# Minibinder Mutations Against a WYL Domain-Containing Protein

The target is a WYL domain-containing protein.

Target sequence: MLSYKKLYNVILRAEKGETYNSIKNRYSLGFLEETDLGSKMEIEFQTDSFEILSKQLIEYGSGIEIVQPDELKCITRKHLAQITNHCLNLI

Starting binder sequence: NSIPELLAIRGRPLTVRTQLRFILKTEIEAGTRRAKAGARATRASIKAKSDVIAKVERLIAEARQ

Predicted structure:
Amino acid sequence: MLSYKKLYNVILRAEKGETYNSIKNRYSLGFLEETDLGSKMEIEFQTDSFEILSKQLIEYGSGIEIVQPDELKCITRKHLAQITNHCLNLI
Amino acid sequence: NSIPELLAIRGRPLTVRTQLRFILKTEIEAGTRRAKAGARATRASIKAKSDVIAKVERLIAEARQ
Repeated sequence: MLSYKKLYNVILRAEKGETYNSIKNRYSLGFLEETDLGSKMEIEFQTDSFEILSKQLIEYGSGIEIVQPDELKCITRKHLAQITNHCLNLI
Repeated sequence: NSIPELLAIRGRPLTVRTQLRFILKTEIEAGTRRAKAGARATRASIKAKSDVIAKVERLIAEARQ
């Protein structure tokens, strides 16, 4: 019995420069297309894990927008919510 | 905590709130039923981060007296 990994399409917007270049390089194997929006690039690529991708996107900091899918937005929001609980413990 | 330590502690919640604002922007743009439900959760998360930031800023203000 063959086991198939499902691939999901993701669309991001990234600020031109270091942020865009890092995303392009990191996701080059799954890359599908890109569109120049002026100050930002819109990038479509495939991933097999929203949990892993969301953590990677958080590492980049600001300058990235998740255009779709909504499930990735939800997962990323949940990870972001957990971060400041640690900050409260520092004060 | 010293003022430099408090400024450092404030940095992460500030960055997280900015990332949540980008999520909210795209949820509003999408306008689907799922995105609208997500936007409510994102606004609540932004409010929570704003509360943390306000607490740290009060501590900074007290330290500067």

Every structure and outcome here is predicted, and none rests on a binding measurement.

## Design 1: Lys49→Thr

Lys49, in binder helix 2, lies against target Ala81 and Thr84, hydrogen bonding to Thr84 and the Ala81 backbone. With threonine, predicted affinity decreases sharply. No reliable complex emerges, suggesting that the starting design depends on the lysine's contacts.

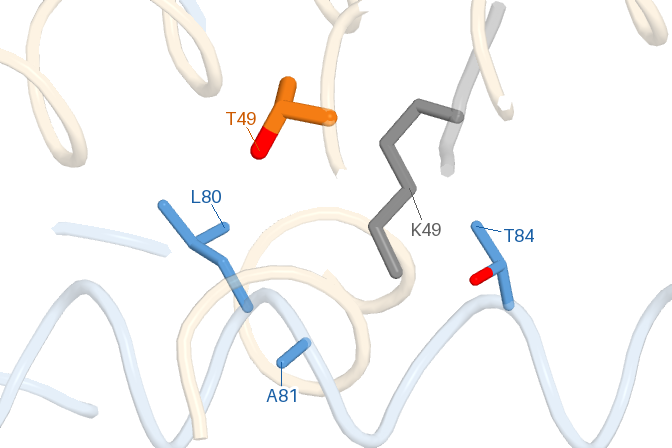
Lys49→Thr overlaid on the starting pose, with the old side chain gray, the new one orange, and target Leu80, Ala81 and Thr84 blue. Dashes in these pictures mark polar contacts in a single prediction; the text counts only contacts that most of the models share.

## Design 2: Ile9→Gln

In binder helix 1, Ile9 rests against target Leu90 and Ile91. The glutamine variant ranks far below the start. Its placement is uncertain, but a polar amide is probably a poor partner for these hydrophobic side chains.

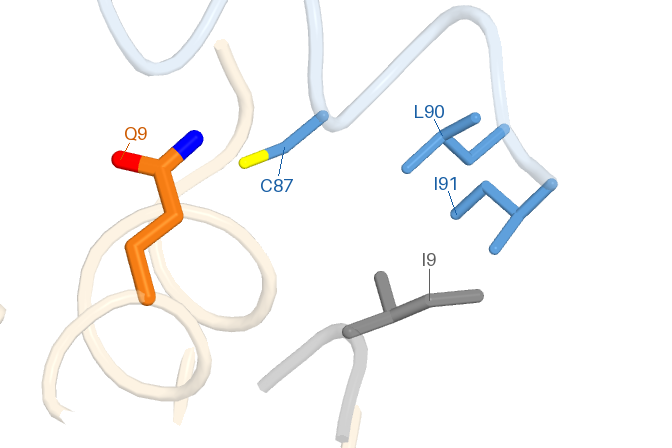
Ile9→Gln overlaid on the starting pose, with target Cys87, Leu90 and Ile91.

## Design 3: Arg12→Lys

Binder Arg12, a turn farther along, contacts target Ile83 and Cys87. Predicted binding is much weaker with lysine, and no dependable binding mode appears. Both residues are positive, so arginine's reach or flat guanidinium group may be what matters.

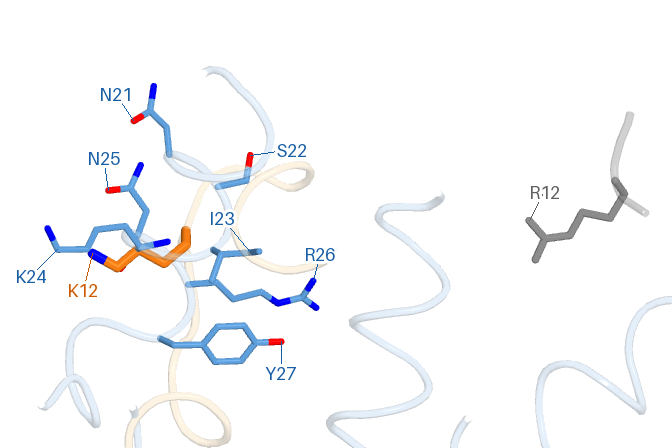
Arg12→Lys superimposed on the starting pose, with target residues Asn21 through Tyr27.

## Design 4: Lys55→Tyr

Lys55 in binder helix 2 leans on the target's terminal Ile91. Tyrosine brings a large decrease in predicted affinity. The complex is too uncertain to inspect, though a rigid ring may fit less easily than a flexible chain.

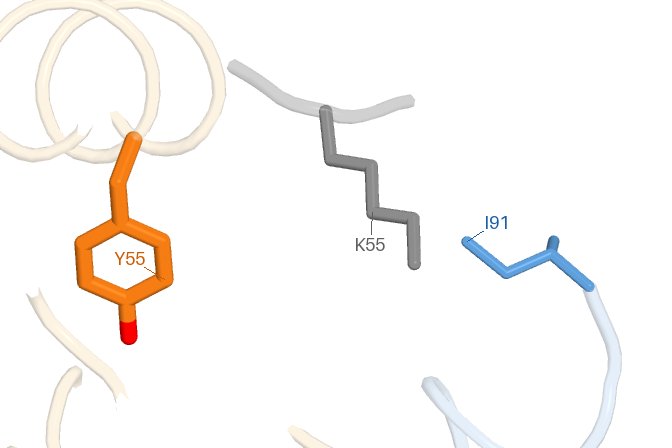
Lys55→Tyr laid onto the starting pose, with target Ile91.

## Design 5: Glu27→Pro

Glu27 in binder helix 1 forms a salt bridge with target Arg77. The proline design ranks far lower than the start and cannot be placed reliably. Proline removes both the charge and a backbone hydrogen bond donor, so it may also disturb the helix.

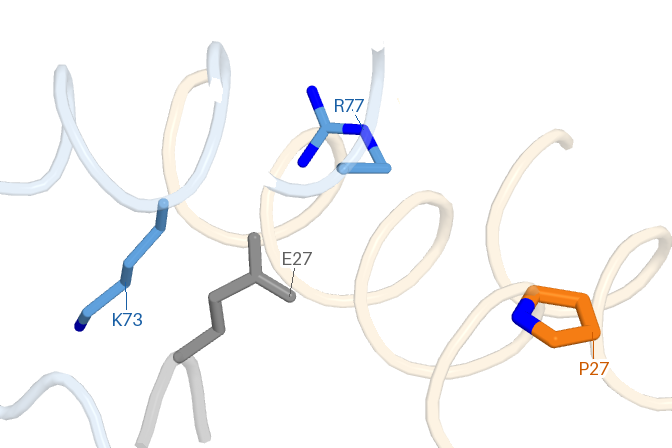
Glu27→Pro overlaid on the starting pose, with target Lys73 and Arg77.

## Design 6: Lys25→Tyr

Lys25 in binder helix 1 touches target Glu65 and forms a salt bridge with it, while sitting near the like charges of target Arg13 and Lys40. Tyrosine makes predicted binding much weaker. The new arrangement is unresolved, but losing the salt bridge may outweigh any relief from repulsion.

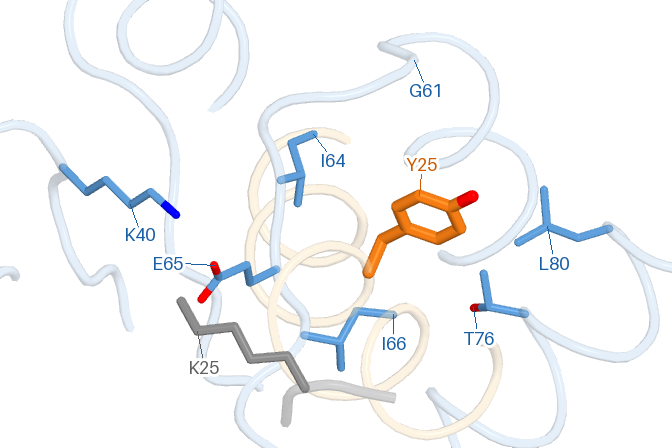
Lys25→Tyr superimposed on the starting pose, with target residues including Lys40, Glu65 and Ile66.

## Design 7: Ile23→Thr

Ile23 in binder helix 1 nestles among target Lys73, Thr76 and Arg77. Predicted affinity decreases steeply with threonine, leaving no trustworthy complex. The smaller, more polar residue probably covers their nonpolar portions less well. The start remains the running best.

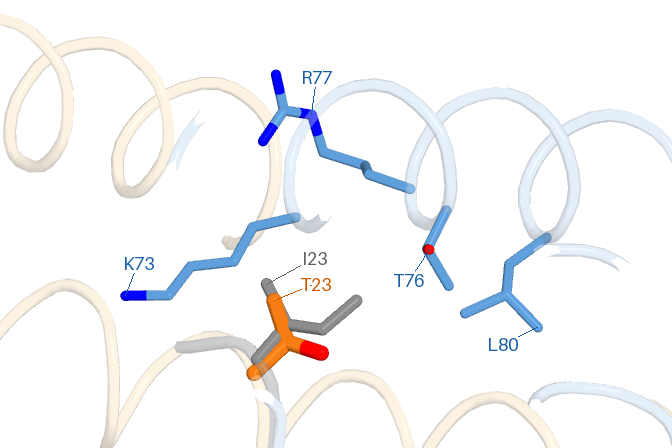
Ile23→Thr laid onto the starting pose, with target Lys73, Thr76, Arg77 and Leu80.

## Design 8: Phe22→Asn

Phe22 in binder helix 1 lies against target Ser62 and Glu65, where a loop leads into a strand. With asparagine, the design ranks far higher and becomes the running best.

Asn22 keeps the contact with target Glu65 and hydrogen bonds to the backbone of target Ser62 and Ile64. Binder Gln19 also gains contact with target Ser62. The likely explanation is that an amide satisfies exposed backbone groups that a phenyl ring can only cover.

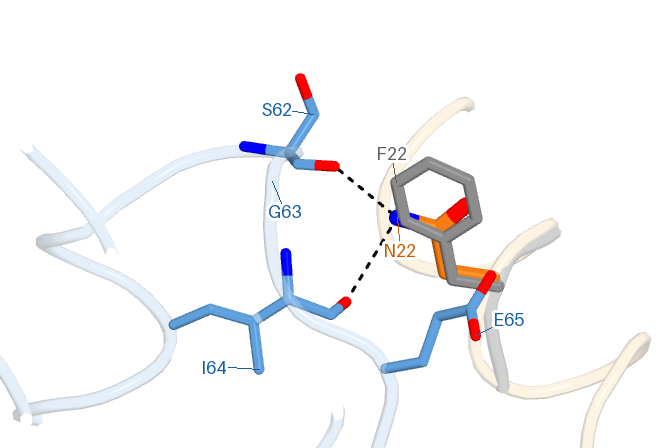
Phe22→Asn with target Ser62, Gly63, Ile64 and Glu65.

## Design 9: Glu29→Ser

In the running best, now carrying Asn22, Glu29 of helix 1 forms a salt bridge with target Arg13. Predicted binding is weaker with serine. Ser29 makes no lasting target contact, and although binder Thr26 gains a hydrogen bond to target Lys73, this apparently does not make up for the lost charge pair.

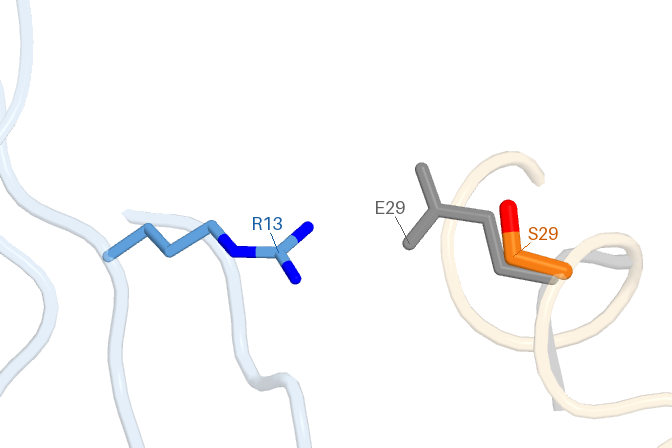
Glu29→Ser with target Arg13.

## Design 10: Thr42→Glu

Thr42 in binder helix 2 hydrogen bonds to target Arg77. Glutamate greatly decreases predicted affinity relative to Design 8, and the binder's position becomes uncertain. Binder Glu27 already pairs with that arginine, so another carboxylate nearby may introduce repulsion.

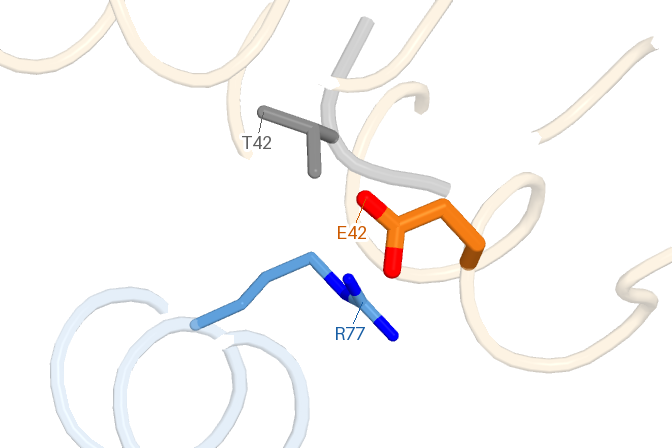
Thr42→Glu overlaid on the Design 8 pose, with target Arg77.

## Design 11: Ala41→Lys

The neighboring binder residue, Ala41, sits against target Arg77. The lysine variant ranks far below the running best. No reliable structure shows why, but a long, positive side chain could both crowd and repel the arginine.

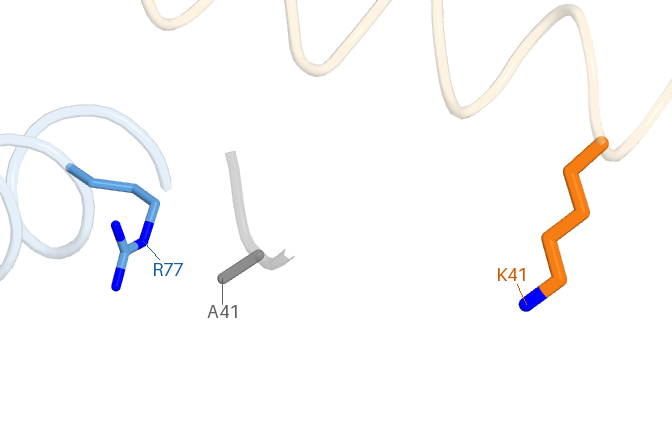
Ala41→Lys overlaid on the Design 8 pose, with target Arg77.

## Design 12: Asn1→Pro

Asn1, in the binder's opening loop, only grazes target Leu90 and Ile91. Predicted affinity is essentially unchanged with proline, so Design 8 stays the running best. Pro1 has no persistent target contact, and this position probably contributes little.

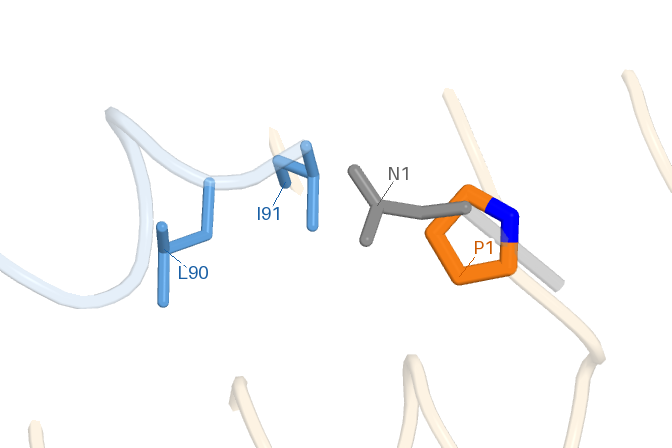
Asn1→Pro with target Leu90 and Ile91.

## Design 13: Lys49→Thr

This helix 2 mutation is now made with Asn22 present. Binder Lys49 still touches target Ala81 and Thr84 and hydrogen bonds to both. Predicted affinity increases, and this design becomes the running best.

Thr49 keeps a hydrogen bond to target Thr84 but gives up target Ala81. Binder Arg12, Arg34 and Val56 gain contacts with target Cys87, Glu71 and Ile91, respectively, while binder Pro13 and Val16 lose theirs with target Thr84. The shorter side chain may let the helices settle differently. The contrast with Design 1, which differs only at position 22, suggests that Asn22 anchors the binder enough to permit this adjustment.

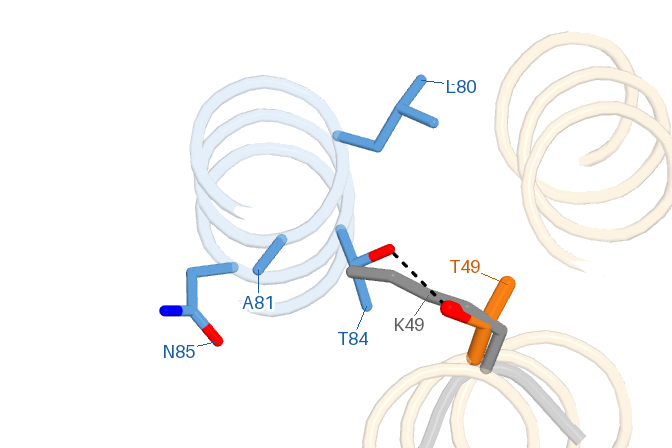
Lys49→Thr with target Leu80, Ala81, Thr84 and Asn85.

## Design 14: Thr26→Phe

Thr26 in binder helix 1 touches target Ile66 and Val67 and hydrogen bonds to the Ile66 backbone, while its own backbone bonds to target Lys73. The phenylalanine variant ranks about level with Design 13 and is not carried forward.

The ring adds contacts with target Arg13 and Glu65, but the hydrogen bond to target Ile66 disappears, as does that between binder Asn22 and target Ile64. Broader packing seems to offset the lost polar interactions.

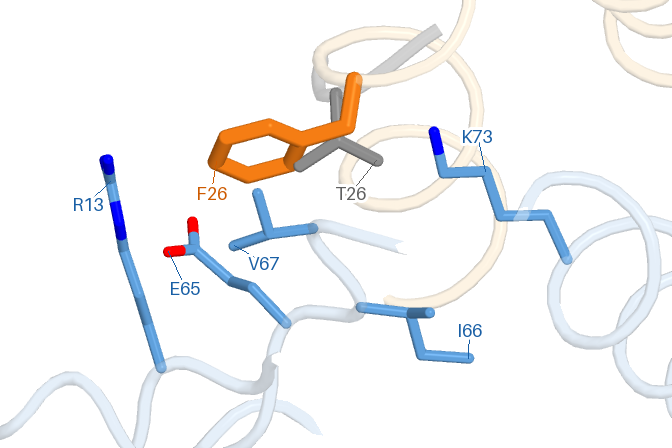
Thr26→Phe with target Arg13, Glu65, Ile66, Val67 and Lys73.

## Design 15: Thr49→Gln

Thr49 in helix 2 of the running best hydrogen bonds to target Thr84. With glutamine, predicted binding is weaker.

Gln49 preserves that bond and also presses against target Thr84. However, binder Arg12 loses a salt bridge with target Glu59, and binder Val56 parts from target Ile91. Like lysine, the longer glutamine may prevent the fit that threonine allows when Asn22 is present.

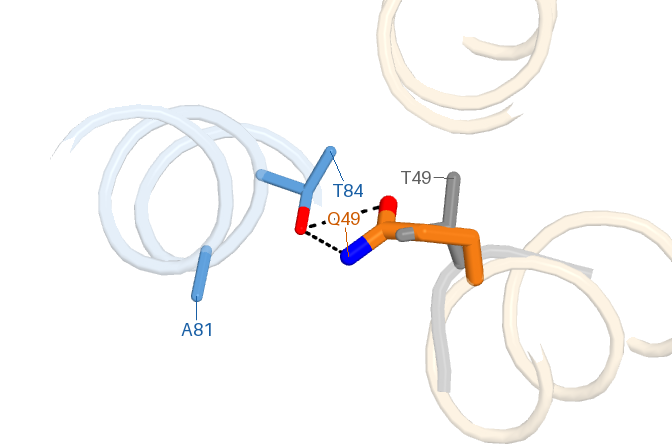
Thr49→Gln with target Ala81 and Thr84.

## Design 16: Thr42→Phe

Phenylalanine replaces binder Thr42, the helix 2 residue that hydrogen bonds to target Arg77. Predicted affinity stays about the same, and the running best is retained.

Phe42 lies against target Lys73 and Arg77, while binder Glu27 loses its salt bridge with that arginine and binder Ile23 shifts toward target Ile66 and Lys73. These changes appear to balance. Since a large ring is tolerated, charge is a likelier explanation than size for the glutamate result in Design 10.

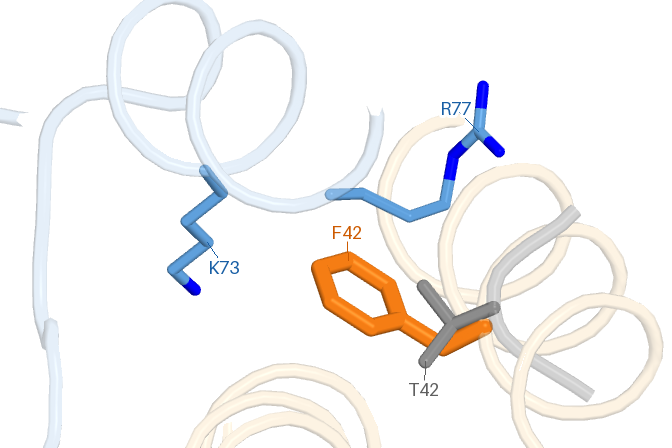
Thr42→Phe with target Lys73 and Arg77.

## The highest-ranked design

Design 13, carrying Phe22→Asn and Lys49→Thr, is the overall best. It ranks far above the start, and its interface is predicted with confidence.

Final binder sequence: NSIPELLAIRGRPLTVRTQLRNILKTEIEAGTRRAKAGARATRASIKATSDVIAKVERLIAEARQ

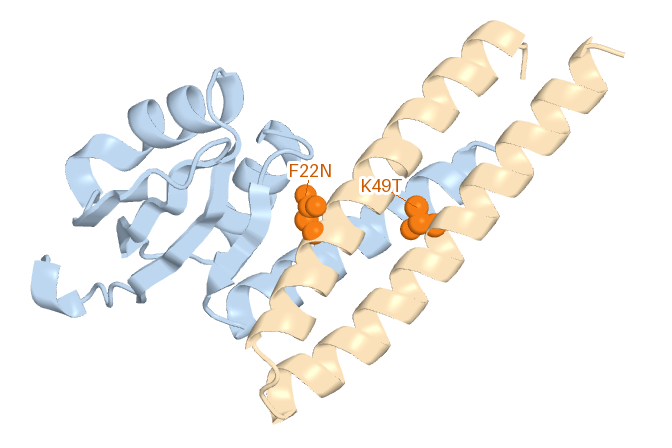
The final complex, with the target pale blue, the binder pale orange, and binder Asn22 and Thr49 as orange spheres.

## What this target wants from a binder

The predictions favor hydrophobic side chains along the target's last helix and tail. Binder Ile9, Val16, Leu20, Val52, Val56 and Leu59 together cover target Leu80, Ile83, Leu88, Leu90 and Ile91, while binder Ile23 fits against target Thr76 and Arg77.

Along the target backbone from Ile58 to Ile66, they favor hydrogen bonding partners, with the clearest evidence for binder Asn22. Binder Gln19 and Thr26 also bond here, although phenylalanine ranks similarly at position 26. With Asn22 present, a short threonine is preferred to lysine or glutamine at binder position 49.

They also favor complementary charges, pairing binder Arg12, Lys25, Glu27 and Glu29 with target Glu59, Glu65, Arg77 and Arg13, respectively.

The binder mutations to avoid, by these predictions, are lysine at 41 and glutamate at 42, both beside target Arg77, and serine at 29. Polar replacements at 9 or 23, lysine at 12, tyrosine at 25 or 55, and proline at 27 are also disfavored. That evidence comes only from the starting design, however, and position 49 shows that a mutation's predicted effect can reverse when another part of the interface changes.